A lone tryptophan, set in a loop among hydrophobic neighbours, was the landmark of this site on the head-to-tail stopper from Appavirus.

Target sequence: MSDFADIFDDWLTQSVTLRSLLGMTADGPKHADPVPVEDVAVEHARRLVRDSDGREVVSETTLYVPDGKPPFRPGDEVRIGDALATVIRVADFEPFGLFGHKVVNLT

Starting minibinder, 75 residues: MEERLRAMSKEELEKLLKALKYLGYKFSEAKHDPDFPPSEEEREVMEEILSYLGVDDFEENYARIVEKIMELLRQ

The predicted pose of the binder on its target:
């Protein structure tokens, strides 16, 4: 690092596209039109999480979403670059009493 | 701590605040779920912030640092 300020340029600067789950149809899940969600963090790491049915599922990717962004719900479709993923679960956190955010686990 | 923060530009303070938000997410999550610790890079950046600001513990000083940054950004 040649400058203190340069060590933290890359965080909470990523963007994803969210397509909210509208419902299930005869042809499978139907999703809304895509909405960009900016200034999030994307972490590519395998985690074992529990879905809404209590089943253990492998999450390939985790999003850290600051307050004030569109809501993410299980079953929503999320695009990250070329990759397409589905929301497994969403948890609310508030670091040390500040900056509430969502932790979103994706397939 | 305050003198080092006052020496930073508004742009630098905004970048630091973003980093502190993210690091707050990571270190707070690790506290609730020890299977997902912060990465080596995340820990190193956190330690560099503490060193630059002359403080010794992230959690203990987090609110004070953030509140001072937000105060300076309001000026």
């Amino acid at each position: 690092m040649s400058d203190f300020a340069d060590i933290f340029d890359d965080w909470l600067t990523q963007s994803v596209t969210l397509r909210s789950l509208l419902g299930m149809t005869a042809d499978g899940p139907k999703h809304a039109d895509p909405v960009p969600v900016e200034d999030v963090a994307v972490e590519h790491a395998r985690r074992l999480v529990r879905d809404s049915d209590g089943r253990e599922v492998v999450s390939e990717t985790t999003l850290y979403v600051p307050d004030g962004k569109p809501p993410f719900r299980p079953g929503d479709e999320v695009r990250i670059g070329d990759a397409l993923a589905t929301v497994i679960r969403v948890a609310d956190f508030e670091p040390f009493g500040l900056f509430g955010h969502k932790v979103v686990n994706l397939t | 701590m305050e003198e080092r923060l006052r020496a930073m530009s508004k742009e630098e303070l905004e970048k630091l605040l973003k980093a502190l938000k993210y690091l707050g997410y990571k270190f707070s999550e690790a506290k609730h779920d020890p299977d997902f610790p912060p990465s080596e890079e995340e820990r190193e950046v956190m330690e560099e912030i503490l060193s630059y600001l002359g403080v010794d513990d992230f959690e203990e000083n987090y609110a004070r640092i953030v509140e001072k940054i937000m105060e300076l950004l309001r000026q």

The binder's helix 2 ran from the target's F8 and W11 to the strands carrying E43, R47 and Y64. Helix 3 covered the target's F4 and I7, and helix 4 met its loop bearing F96, L98 and F99. All structures were modelled, and their binding was predicted rather than measured. Each step started from the running best, and only improvements were carried forward.

## Step 1: K21I

With K21I, the binder was predicted to bind more tightly, and the substitution was kept. On helix 2, the lysine had lain against the target's L12 and F99. Isoleucine retained only F99, while binder E48 reached target S2. Removing a charge from this hydrophobic patch may have helped.

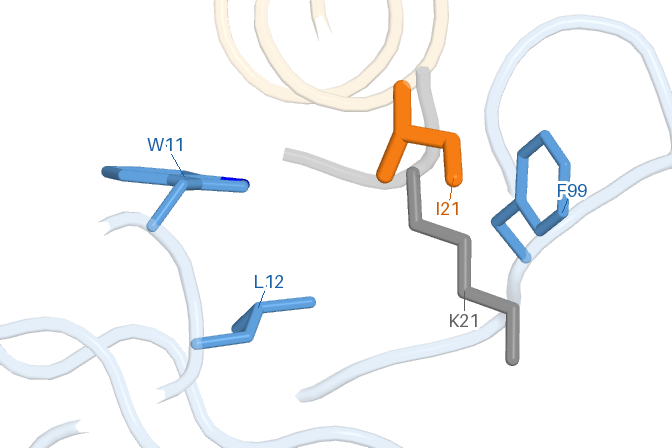
K21I, with the old side chain gray, the new one orange and target W11, L12 and F99 blue. The close-ups each come from a single predicted structure, whose polar contacts are dashed; the text follows the consensus of the predictions, so the two can differ.

## Step 2: Y62F

The predicted affinity of the Y62F variant came out behind the running best. This helix 4 ring still met target F96, L98 and F99 and added P95, though binder E48 left S2. The tyrosine hydroxyl apparently mattered, but the contacts did not show why.

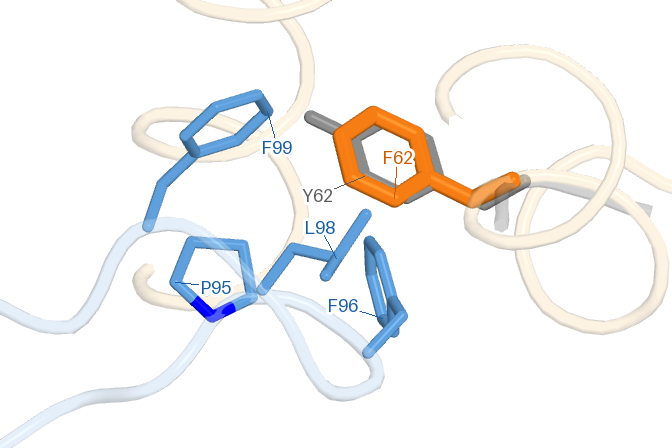
Y62F beside target P95, F96, L98 and F99.

## Step 3: I21Q/E59I

For I21Q/E59I, the computed verdict was severe impairment. Binder I21 had rested on target F99, and E59 on F96; the variant could not be placed reliably. A polar amide may have suited F99 poorly, but either substitution could have been responsible.

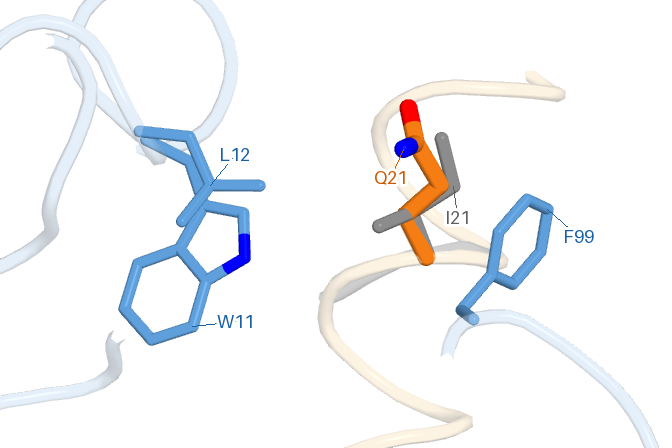
I21Q, overlaid on the earlier pose, near target W11, L12 and F99.

## Step 4: F27S/Y62L

The F27S/Y62L variant showed greatly reduced binding in the prediction. Serine kept position 27 against target F96, but leucine lost F99, which binder Y25 now touched, and binder E48 left S2. Giving up both aromatic rings probably thinned the packing around the target loop.

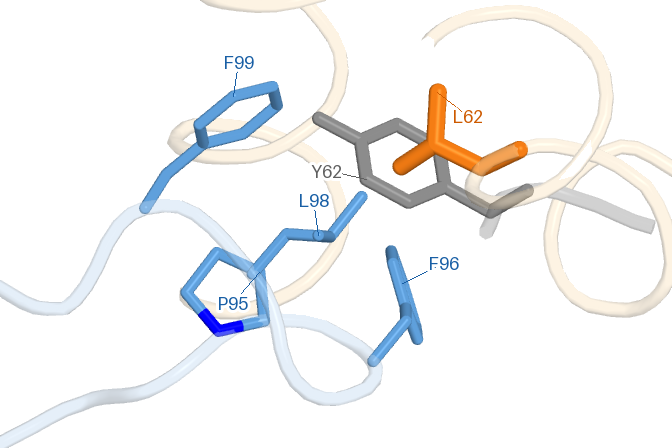
Y62L beside target P95, F96, L98 and F99.

## Step 5: Y22I/F36E

Given Y22I/F36E, predicted binding dropped sharply. Binder Y22 had covered target I7, F8 and W11, and F36, in a binder loop, had leaned on target R47. No dependable arrangement emerged, leaving the two effects unresolved.

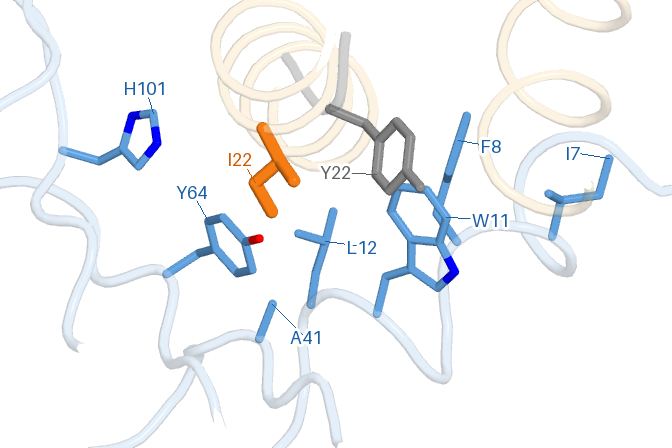
Y22I among target residues including I7, F8, W11 and Y64.

## Step 6: Y22E/A63G

With Y22E/A63G, the modelled binder appeared to bind far less tightly, and its placement was uncertain. Glutamate brought a carboxylate to where tyrosine had met target I7, F8 and W11. Binder A63 had only grazed target F96 and L98, but glycine could have loosened helix 4.

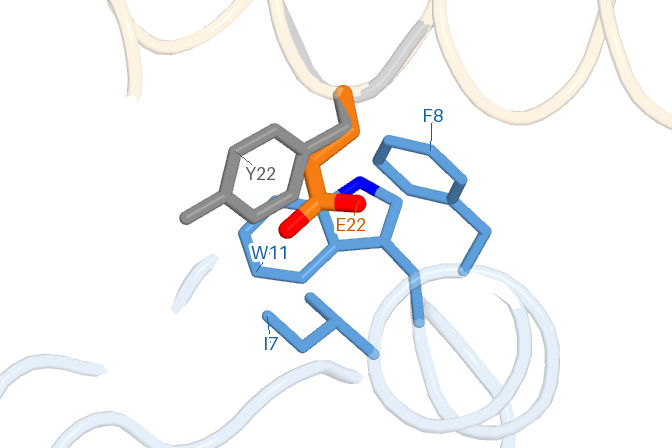
Y22E, overlaid on the earlier pose, near target I7, F8 and W11.

## Step 7: A19L/F36N

In computed affinity, A19L/F36N trailed the running best. Leucine still touched target F8, and asparagine still touched R47, so the contacts did not explain the loss. Crowding at position 19 or the missing ring beside the arginine might have contributed.

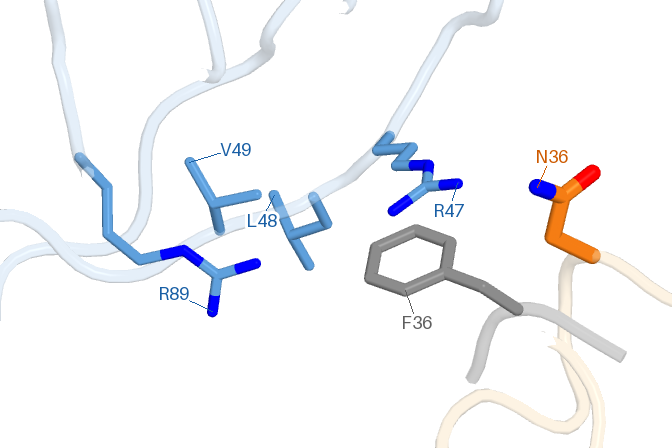
F36N near target R47, L48, V49 and R89.

## Step 8: Y22R/Y62W

When Y22R/Y62W was introduced, the prediction was a large impairment. Arginine kept target W11 but gave up I7 and F8. Tryptophan added P95 to the tyrosine's partners, and binder E67 reached L98, yet binder Y25, F27 and E48 lost target L12, F96 and S2, respectively. The pair seemed to have shifted how the binder sat.

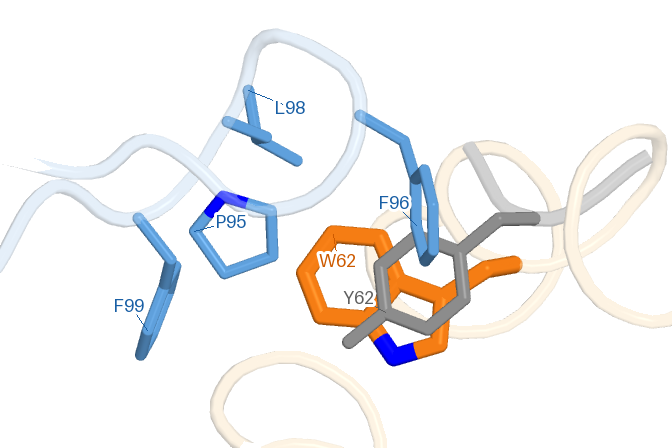
Y62W beside target P95, F96, L98 and F99.

## Step 9: Y25N/S28F

The Y25N/S28F variant showed much weaker predicted binding and no trustworthy pose. On helix 2, Y25 had nestled among target W11, L12, Y64 and H101, with S28 against P95. Asparagine may have left a hollow, and phenylalanine may have lacked room.

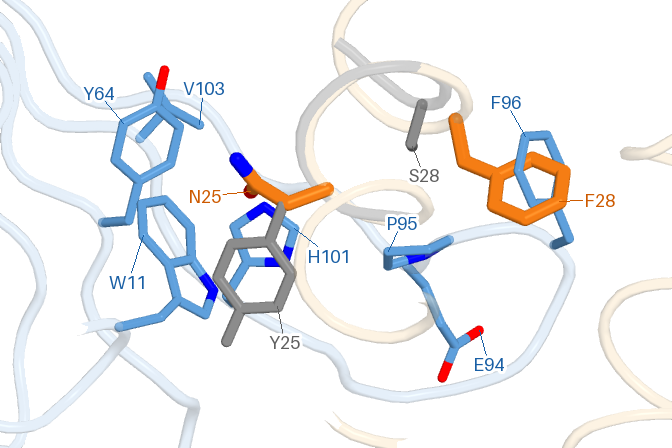
Y25N/S28F, overlaid on the earlier pose, with target residues including W11, Y64, P95 and H101.

## Step 10: E29P/D33F

Computed binding fell steeply with E29P/D33F, and the complex was poorly defined. Binder E29 had formed a salt bridge with target R47, hydrogen-bonded to Y64 and touched F93, while D33 had paired with target R89. Both charges were gone, and proline probably strained helix 2.

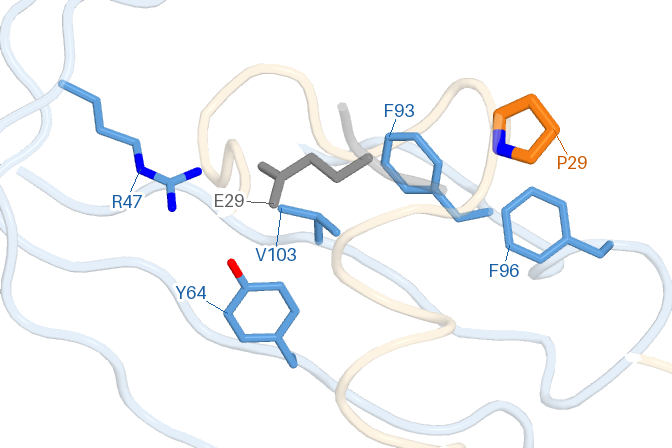
E29P, overlaid on the earlier pose, with target residues including R47, Y64 and F93.

## Step 11: I21V

With I21V, the binder was expected to bind far less tightly, and no reliable pose was found. Valine is just one carbon smaller than the isoleucine that had touched target F99. Since even lysine had been tolerated, reach may have mattered alongside hydrophobicity, though that hardly explained so large a loss.

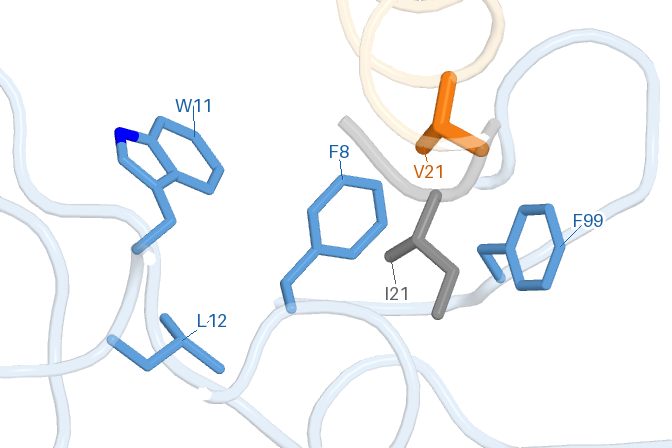
I21V near target F8, W11, L12 and F99.

## Step 12: E41D

The modelled affinity of E41D came out far behind the running best, with no settled placement. E41, on helix 3, had made no consistent contact with the target, so the interface offered no explanation. Aspartate's lower helix propensity was one possibility.

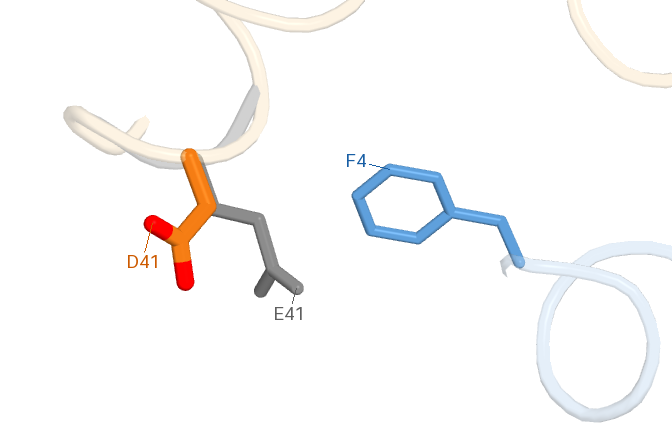
E41D, overlaid on the earlier pose, with target F4.

## Step 13: S28N/H32K

The predicted verdict on S28N/H32K was heavy impairment. These helix 2 positions had met target P95 and F93, respectively, and their new contacts could not be established. Asparagine may have crowded the proline, or lysine may have replaced the histidine ring poorly.

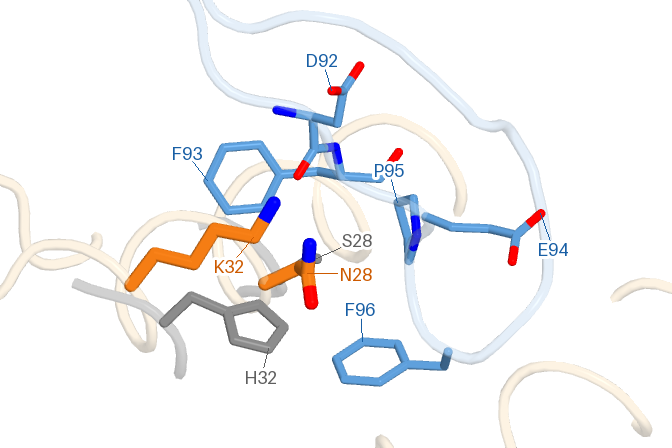
S28N/H32K, overlaid on the earlier pose, along target D92 to F96.

## Step 14: Y22R/P37E

The Y22R/P37E variant showed improved predicted binding and became the running best. Arginine lost target I7 but held F8 and W11 and formed a salt bridge with E43. Binder K26, E42 and V45 gained target Y64, F8 and I7, respectively. Loop position 37 made no lasting contact before or after, though it may have acted indirectly. The same arginine had lacked F8 and E43 in step 8, so its value seemed to depend on the accompanying substitution.

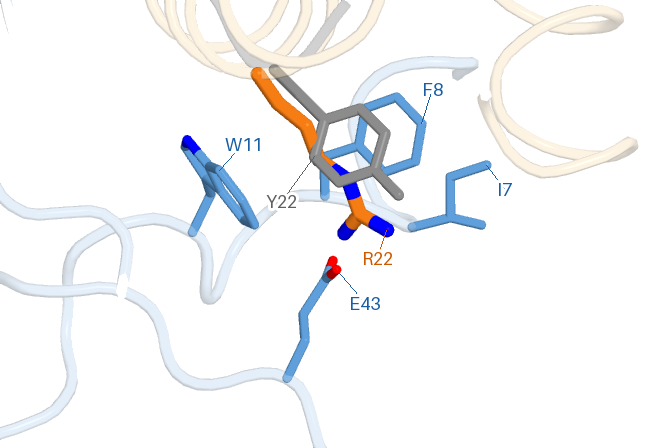
Y22R near target I7, F8, W11 and E43.

## Step 15: G24P

Given G24P, modelled binding plunged, leaving no credible pose. The glycine had only brushed target P95 and F96. Proline, which cannot donate a backbone hydrogen bond, probably distorted the middle of helix 2.

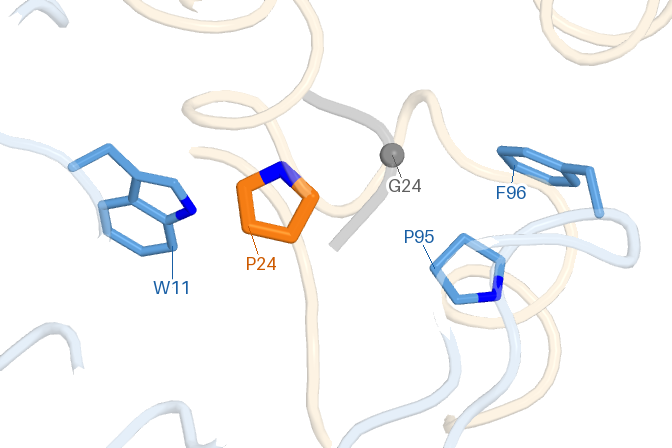
G24P, overlaid on the earlier pose, near target W11, P95 and F96.

## Step 16: K15D/L16V

With K15D/L16V, the binder was predicted to hold far less tightly and could not be positioned with confidence. Early in helix 2, K15 had touched target A5 and formed a salt bridge with D6, while L16 had met F4. Aspartate may have repelled D6, and valine may have fallen short of F4.

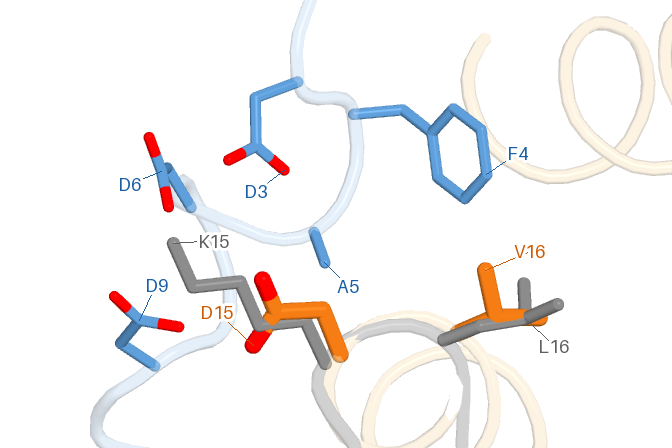
K15D/L16V, overlaid on the earlier pose, near target D3, F4, A5, D6 and D9.

## Step 17: K15H/S28G

The predicted affinity of K15H/S28G came out ahead, and both substitutions were kept. Histidine stayed against target A5 and replaced the salt bridge to D6 with a hydrogen bond. Where serine had pressed on target P95, glycine merely skimmed F93, P95 and F96. That may have eased the fit, but neither substitution was tested alone.

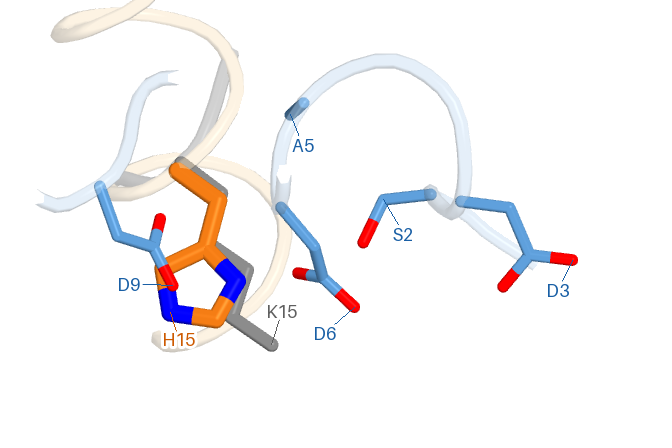
K15H near target S2, D3, A5, D6 and D9.

## What this target wants

The overall best carried K15H/I21's parent substitution K21I/Y22R/S28G/P37E, and its predicted binding was far better than that of the starting design.

Final sequence: MEERLRAMSKEELEHLLKALIRLGYKFGEAKHDPDFEPSEEEREVMEEILSYLGVDDFEENYARIVEKIMELLRQ

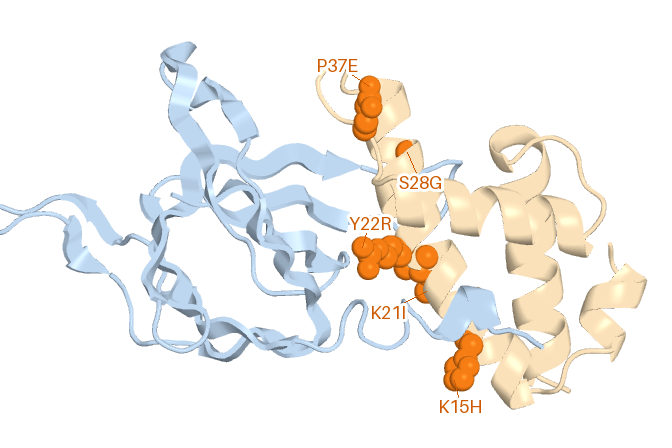
The final complex, with the target pale blue, the binder pale orange and side chains that differ from the start as orange spheres.

The predictions favored an interface built around binder helix 2: isoleucine at 21 against target F99, tyrosine retained at 25 among W11, L12, Y64 and H101, and, in the company of P37E, arginine at 22 spanning F8, W11 and E43. They also favored pairing a hydrogen-bonding histidine at 15, facing target D6, with glycine at 28. Acids at 29 and 33 and phenylalanine at 36 stayed around target R47, while helix 3 covered F4, I7 and F8. On helix 4, tyrosine was the preferred residue at 62 against target F96, L98 and F99.

The clearest things to avoid, from single substitutions, were proline at 24, shortening I21 or E41, and removing the Y62 hydroxyl. With less certainty, the paired substitutions argued against acids at 15 or 22, larger side chains at 28, proline at 29, and loss of the aromatic rings at 25, 27 and 36.